The target was the PTS sugar transporter subunit IIA from Chlamydiia bacterium.

Target sequence: MATQGRIKKGLIERLKGHSKDFQLSKYLPVESIAFIDVKSSDEAIRSLVDRLYRNGIIHERALFTQSLQAREALGSTAIGDGIAIPHARIAAFDEFFVAVGIVHHDGLNWDDQHSGIHFIFLIGGPDNRPNEYLQIISHLTTAVKDEEKRAKLLSCQTPKDVHRYLLSVSKG

Starting minibinder: SEAERAAREELRNQVERLTPIVAFALQSPDGGANIFEIKRLIDSFREYVKKAKGSGVHISDDVEKLYRIFMEIRDEL

The predicted pose of the binder on its target:
């Protein structure tokens, strides 16, 4: 148990890279964070993609939505503990970007096998930079890795609070 | 060919399915059970890569780099 924890910690640090060099804020402006009230995974995905589009972060709304839907059809992007990571990497994008959706109360029924989704990390970007992709996922999942962190994230009252929290745990 | 393109797409789809699962599983506080699950997931991915290579399918640089990272993770667990 303790030995396994030490091995995993070393691996996690390598995936995240040197925290001084990685800045989550590069991919996640506060405007890409929303508390959402939707009824399905498709509505959640569309809401976050529309937000990225309205804010000028992406111009390929239809392409990205279709790519996310295609990825979802291969198997749920819900990963347990109330977390979903809808994602698509495609050649049309030059840079990575992230949108975050927070669902309060009982959470969202993501699909037939996954209910109670509270945290949605939507990721898009190019399909040829896997190290950067892994860094982004690893830094985002740090914020939801245990019950204490998930409770802290749910206690945030504004997108600015969520943004501050995500950036602070990414550094740590 | 269509067969080669389909095989590359299938391998790409598998890498996209497994990557967030493996990254999050490493973060879990429960060490023992999660180590076996991480190994199992990586072994599954390795079999997909082996099948594609055995069929002569060109593996993209992206998939190859992720494969190497997962092998390093697997070897240290």

All structures and binding effects here were computed rather than measured, and may be mistaken.

## Variant 1: E16M + A25G + D62I + I73F

In the binder's first helix, Glu16 hydrogen-bonded to target His87 and Tyr133, while Ala25 grazed target Lys8. In its third, Asp62 shared target Arg89 with Glu16 as a salt-bridge partner, and Ile73 lay against target Leu11 and Leu15.

The calculation disfavored this variant. The pose shifted, Phe73 made little contact, and both salt bridges disappeared. Leaving target Arg89 without these acidic partners probably contributed.

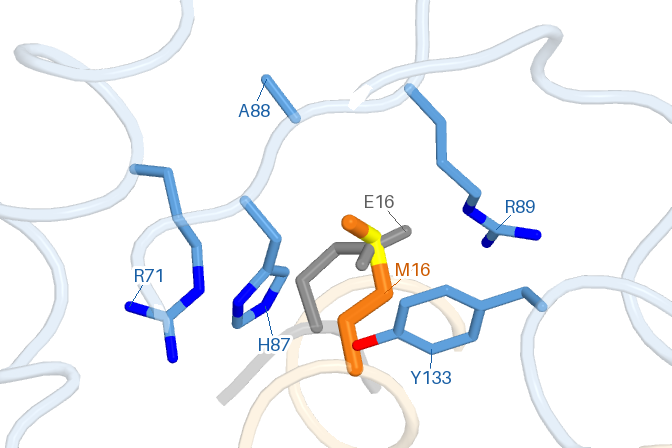
E16M beside target His87, Arg89 and Tyr133, with the old side chain gray, the new one orange and target residues blue. Here and below, any dashes link polar atoms that lie close in one sampled model; a bond that most other predictions lack is treated as absent in the text.

## Variant 2: D62E + I73V

Besides its salt bridge, binder Asp62 touched target Asp127, Asn128 and Pro130; binder Ile73 met two target leucines.

The predicted effect was negative. Glu62 retained the bridge and Pro130 but lost the other two contacts, and Val73 reached only Leu11. The longer acid may have fitted this target loop less well.

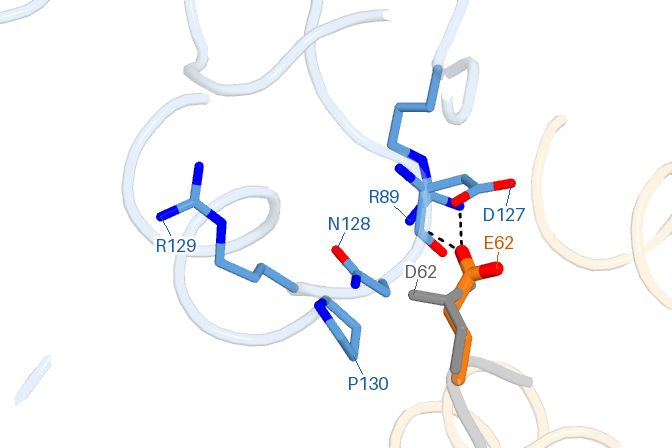
D62E with target Arg89 and the Asp127–Pro130 stretch.

## Variant 3: Q27T + L77I

Binder Gln27, in helix 1, hydrogen-bonded to target Thr141, Thr142 and the Ser138 backbone. Leu77, the binder's last residue, rested on target Leu11.

A weaker binder was expected. Ile77 added contact with target Ile7, and Thr27 with target Ile12, but only the hydrogen bond to Thr141 survived. Threonine was probably too short to replace glutamine's far-reaching amide.

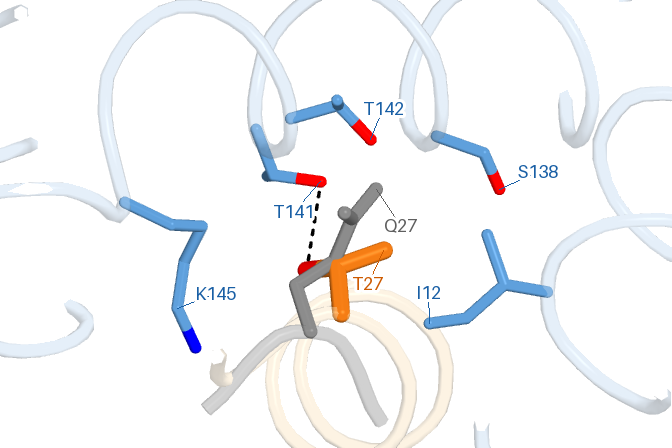
Q27T near target Ser138, Thr141 and Thr142.

## Variant 4: Q27A + E76N

Binder Gln27 supplied the hydrogen bonds just described, while Glu76, in helix 3, touched target Leu11 and formed a salt bridge with target Arg14.

The pair was predicted to be strongly deleterious. Both new residues made only marginal contact. Alanine has no side-chain donor or acceptor and asparagine no charge, so either loss could have mattered.

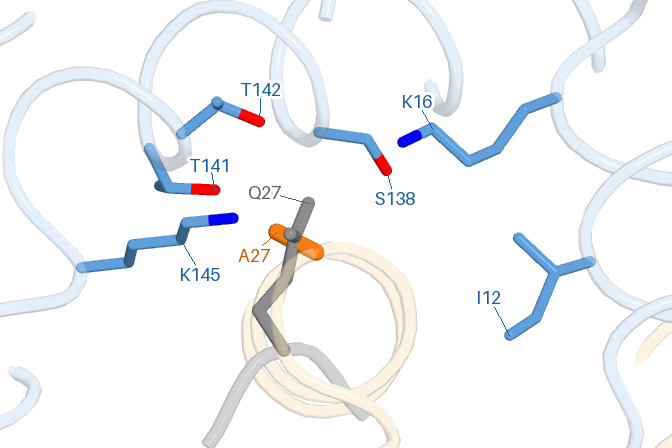
Q27A facing target Ser138, Thr141, Thr142 and Lys145.

## Variant 5: R12K + N13D

In binder helix 1, Arg12 paired with target Asp127 and hydrogen-bonded to the backbone of target Arg89. Its neighbor Asn13 touched target Leu74.

These replacements were expected to reduce affinity. Lys12 only brushed arginine's partners, and Asp13 remained against Leu74. The lost interactions or the new charge beside a leucine might explain the result.

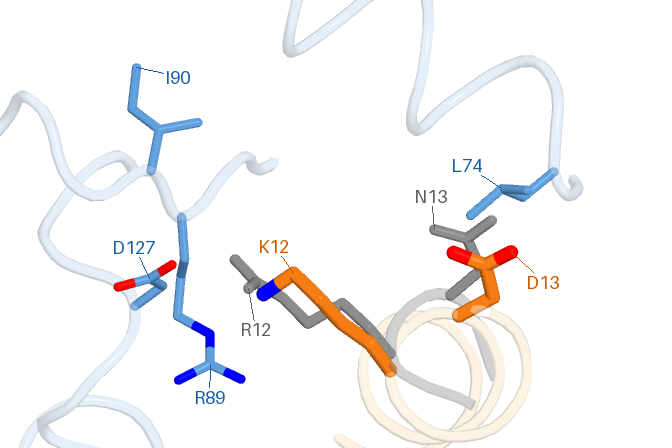
R12K + N13D with target Leu74, Arg89 and Asp127.

## Variant 6: R12N + F24Y

Binder Arg12 engaged target Arg89 and Asp127. Further along helix 1, Phe24 occupied a largely hydrophobic patch formed by target Ile79, Ile83, Thr141 and Val144.

This combination was disfavored by the calculation. Tyr24 gained a hydrogen bond to target Asp81 but left Val144, and Asn12 had no stable contact. The new bond perhaps could not offset shortening residue 12.

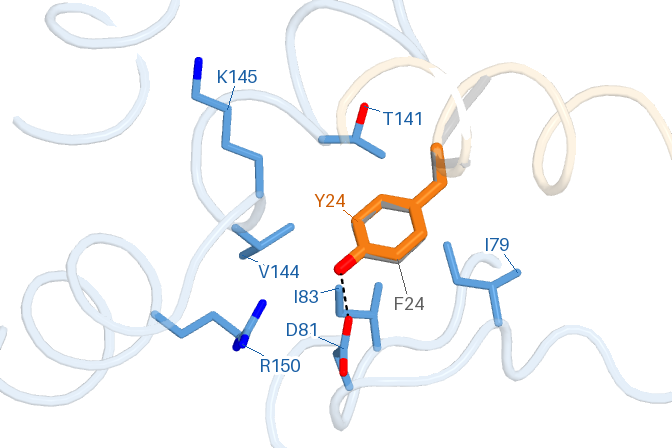
F24Y among target Ile79, Asp81, Ile83, Thr141 and Val144.

## Variant 7: N13M + A25L + D62Y + E76W

Binder Asn13 touched target Leu74, and Ala25 grazed target Lys8. Binder Asp62 and Glu76 paired with target Arg89 and Arg14, respectively.

The predicted effect was strongly negative. No reliable binding arrangement emerged, so contacts could not explain it. Exchanging two acids for bulky aromatics was one plausible cause.

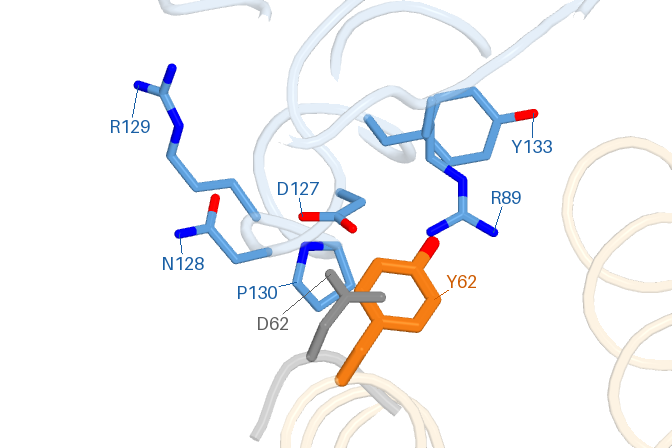
D62Y with target Arg89, Asp127, Pro130 and Tyr133.

## Variant 8: E16D + I21L

Binder Glu16 engaged target His87, Arg89 and Tyr133, whereas Ile21, also in helix 1, scarcely reached target Ile79.

This pair was expected to enhance affinity, and the variant became the current lead. Asp16 preserved the Arg89 salt bridge with a shorter side chain, while Leu21 settled against Ile79. A less flexible acid or better hydrophobic packing could have helped.

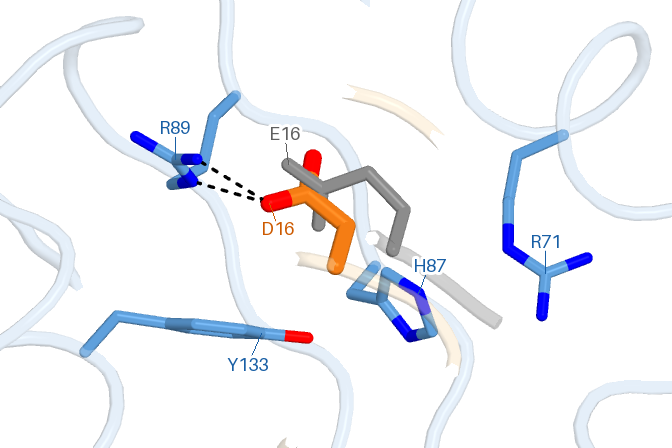
E16D beside target His87, Arg89 and Tyr133.

## Variant 9: R12K + L26V + N34Y + L66V

In the current lead, binder Arg12 only brushed target Arg89 and Asp127. Binder Leu26, in helix 1, touched target Lys8, Leu11, Ile12 and Leu15; the loop residue Asn34 hydrogen-bonded to that lysine; and Leu66, in helix 3, met target Pro130, Asn131 and Leu134.

The set was predicted to be beneficial and was carried forward. Tyr34 hydrogen-bonded to target Asp81 and the Ile79 backbone, and Lys12 to the Arg89 backbone. Both valines touched less than the leucines had. The new bonds may have compensated, although R12K had also appeared in disfavored variant 5, suggesting that context mattered.

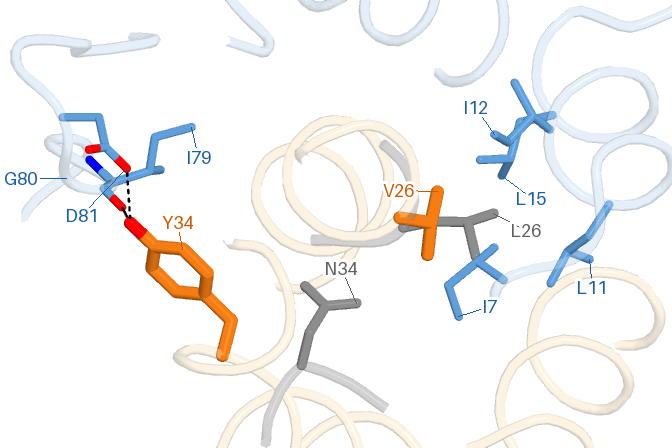
L26V + N34Y with target Leu11, Ile12, Leu15, Ile79 and Asp81.

## Variant 10: T19W + K65L

Binder Thr19, in helix 1, nestled against target Tyr133, Leu134 and Ile137. Lys65, in helix 3, had no persistent partner on the target.

A much weaker binder was expected. Trp19 reached target Leu15 and hydrogen-bonded to Ser138 and the Leu134 backbone, yet binder Pro20 and Ala23 lost contacts. Leu65 made none. The large indole may have crowded a closely fitting surface.

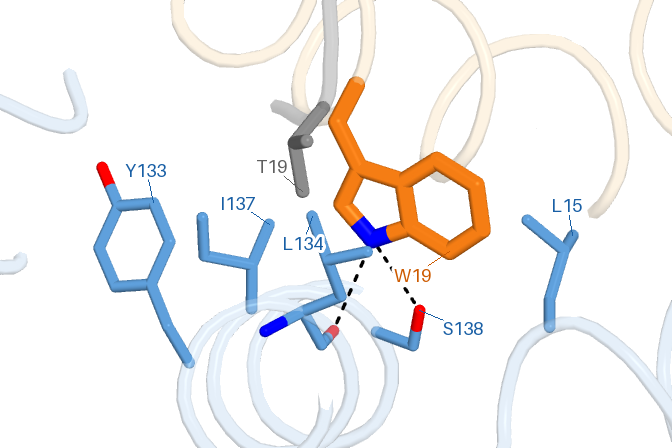
T19W among target Leu15, Tyr133, Leu134, Ile137 and Ser138.

## Variant 11: R17T + G32Y + E72V + E76D

Binder Arg17, in helix 1, grazed target Arg71 and Leu74, and the loop residue Gly32 grazed target Gln4. In helix 3, Glu72 now paired with target Arg14, while Glu76 touched target Leu11.

The calculation strongly disfavored the set and could not place the binder with confidence. Removing the salt bridge or replacing a flexible glycine may have been responsible.

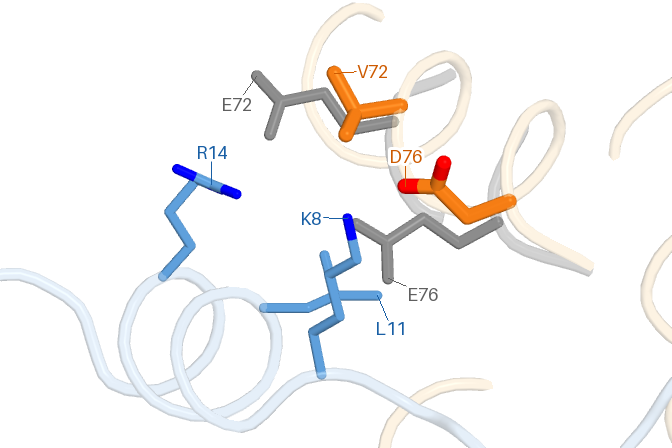
E72V + E76D laid onto the earlier design's pose, near target Lys8, Leu11 and Arg14.

## Variant 12: F36I + L77T

Binder Phe36, in helix 2, had no lasting target contact, and the terminal Leu77 just reached target Ile7.

The replacements were predicted to be neutral and were not kept. Ile36 stayed off the interface, and Thr77 only grazed target Leu11. Both positions seemed peripheral to recognition.

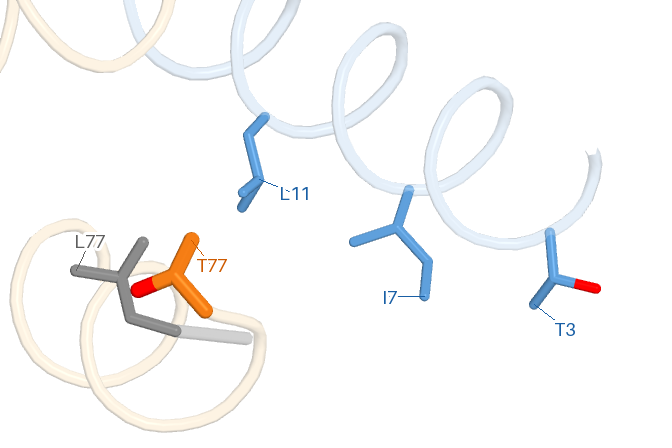
L77T near target Thr3, Ile7 and Leu11.

## Variant 13: K39E + E76A

Binder Lys39, in helix 2, did not engage the target, while Glu76 rested on target Leu11.

Predicted affinity was essentially unchanged, so the current lead stood. Glu39 found no partner, and Ala76 barely met the target. With Glu72 serving target Arg14, the acid at binder position 76 appeared dispensable.

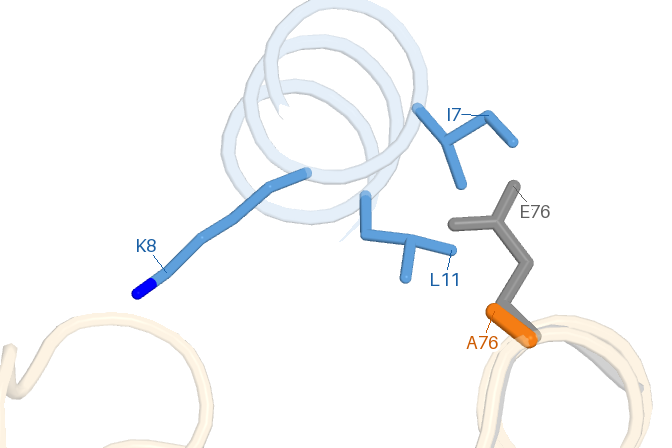
E76A near target Ile7, Lys8 and Leu11.

## Variant 14: Y34L + E72L

Binder Tyr34 hydrogen-bonded to target Asp81 and the Ile79 backbone, and binder Glu72 paired with target Arg14.

This variant was expected to reduce affinity sharply. Its docking was too uncertain to assign contacts, but leucine's side chain could supply neither polar interaction. As in variant 11, loss of Glu72 was a suspect, though never tested alone.

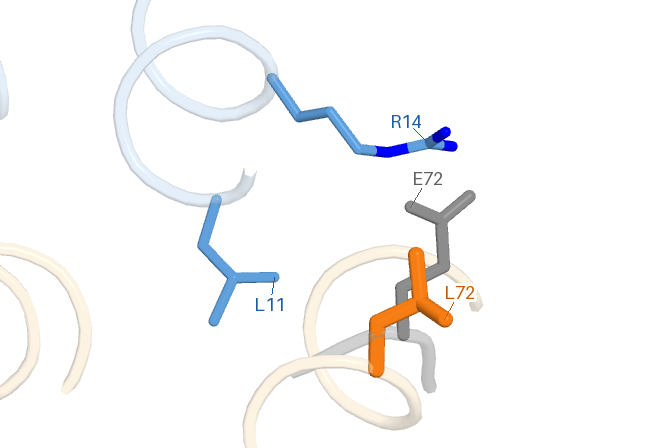
E72L beside target Leu11 and Arg14.

## Variant 15: V15I + I73V

Binder Val15, in helix 1, made glancing contact with target Arg89, Pro130 and Tyr133. Binder Ile73 lay against target Leu11 and Leu15.

The predicted effect was positive, making this the current lead. Ile15 packed against Pro130, while Val73 retained only Leu11. Binder Leu21 and Tyr34 both leaned on target Ile79, although Tyr34 lost its earlier hydrogen bonds. Since I73V had also occurred in disfavored variant 2, the extra carbon at position 15 was the likelier contributor.

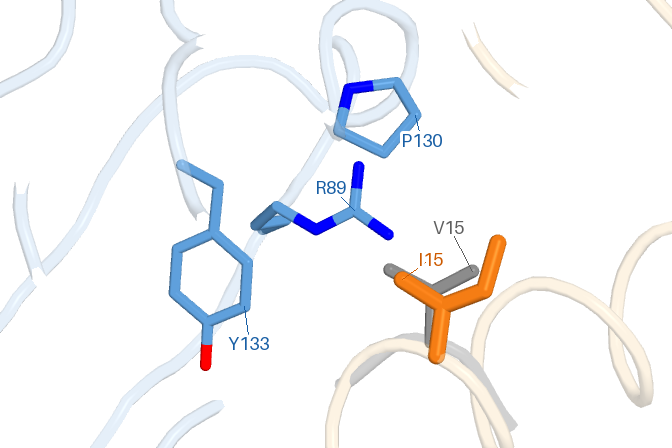
V15I with target Arg89, Pro130 and Tyr133.

## Variant 16: I35D + K65N

Binder Ile35, in helix 2, had no steady partner in the current lead, and Lys65 only skimmed target Asn131.

The calculation showed no clear preference, and neither replacement was adopted. Asp35 formed a salt bridge with target Arg6, and Asn65 hydrogen-bonded to Asn131. These gains may have been offset by lost packing against target Ile12 and Ile79.

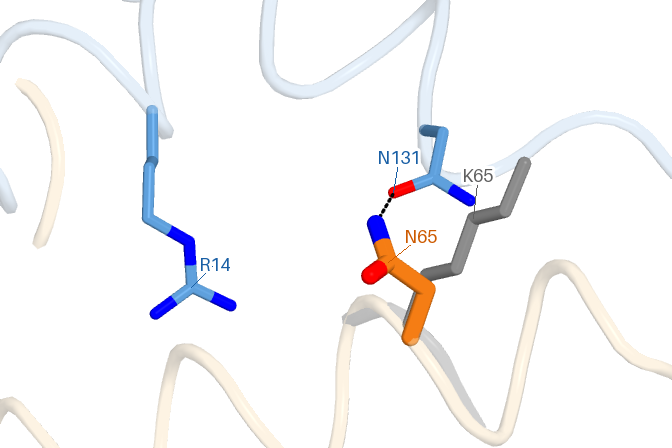
K65N near target Arg14 and Asn131.

## The resulting design

Variant 15 was the best overall, combining R12K + V15I + E16D + I21L + L26V + N34Y + L66V + I73V. It had a confidently modelled interface and was expected to be a much stronger binder than the starting design.

Final sequence: SEAERAAREELKNQIDRLTPLVAFAVQSPDGGAYIFEIKRLIDSFREYVKKAKGSGVHISDDVEKVYRIFMEVRDEL

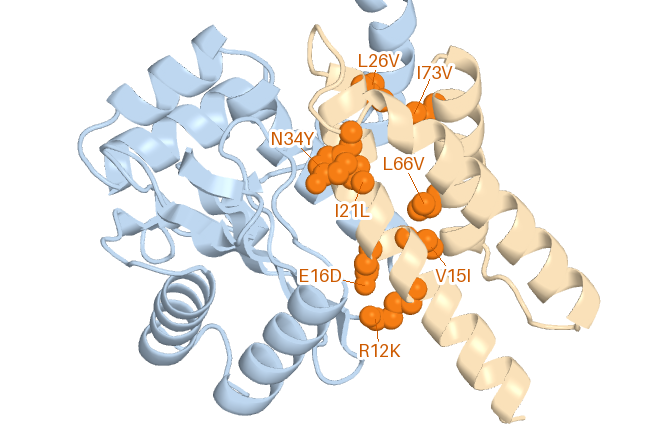
The whole final complex, with the target pale blue, the binder pale orange and side chains that differ from the start as orange spheres.

The predictions favored an interface carried mainly by binder helix 1. They supported a long basic residue at position 12 near target Asp127, aspartate at 16 for target Arg89, and glutamine at 27 for target Ser138, Thr141 and Thr142. Between these, Ile15 suited target Pro130, compact residues at 19, 20 and 23 fitted around target Ile137, and Leu21 and Phe24, joined by Tyr34 from the loop, covered target Ile79. Binder helix 3 contributed Asp62 near target Pro130, Glu72 for target Arg14, and modest aliphatic side chains at 66, 69 and 73.

Because replacements were always combined, individual preferences remained inferences. The predictions argued against bulk at binder position 19, shortening Gln27, and exchanging the acids at 16, 62 or 72 for hydrophobic residues. They favored small adjustments in packing that preserved these polar anchors.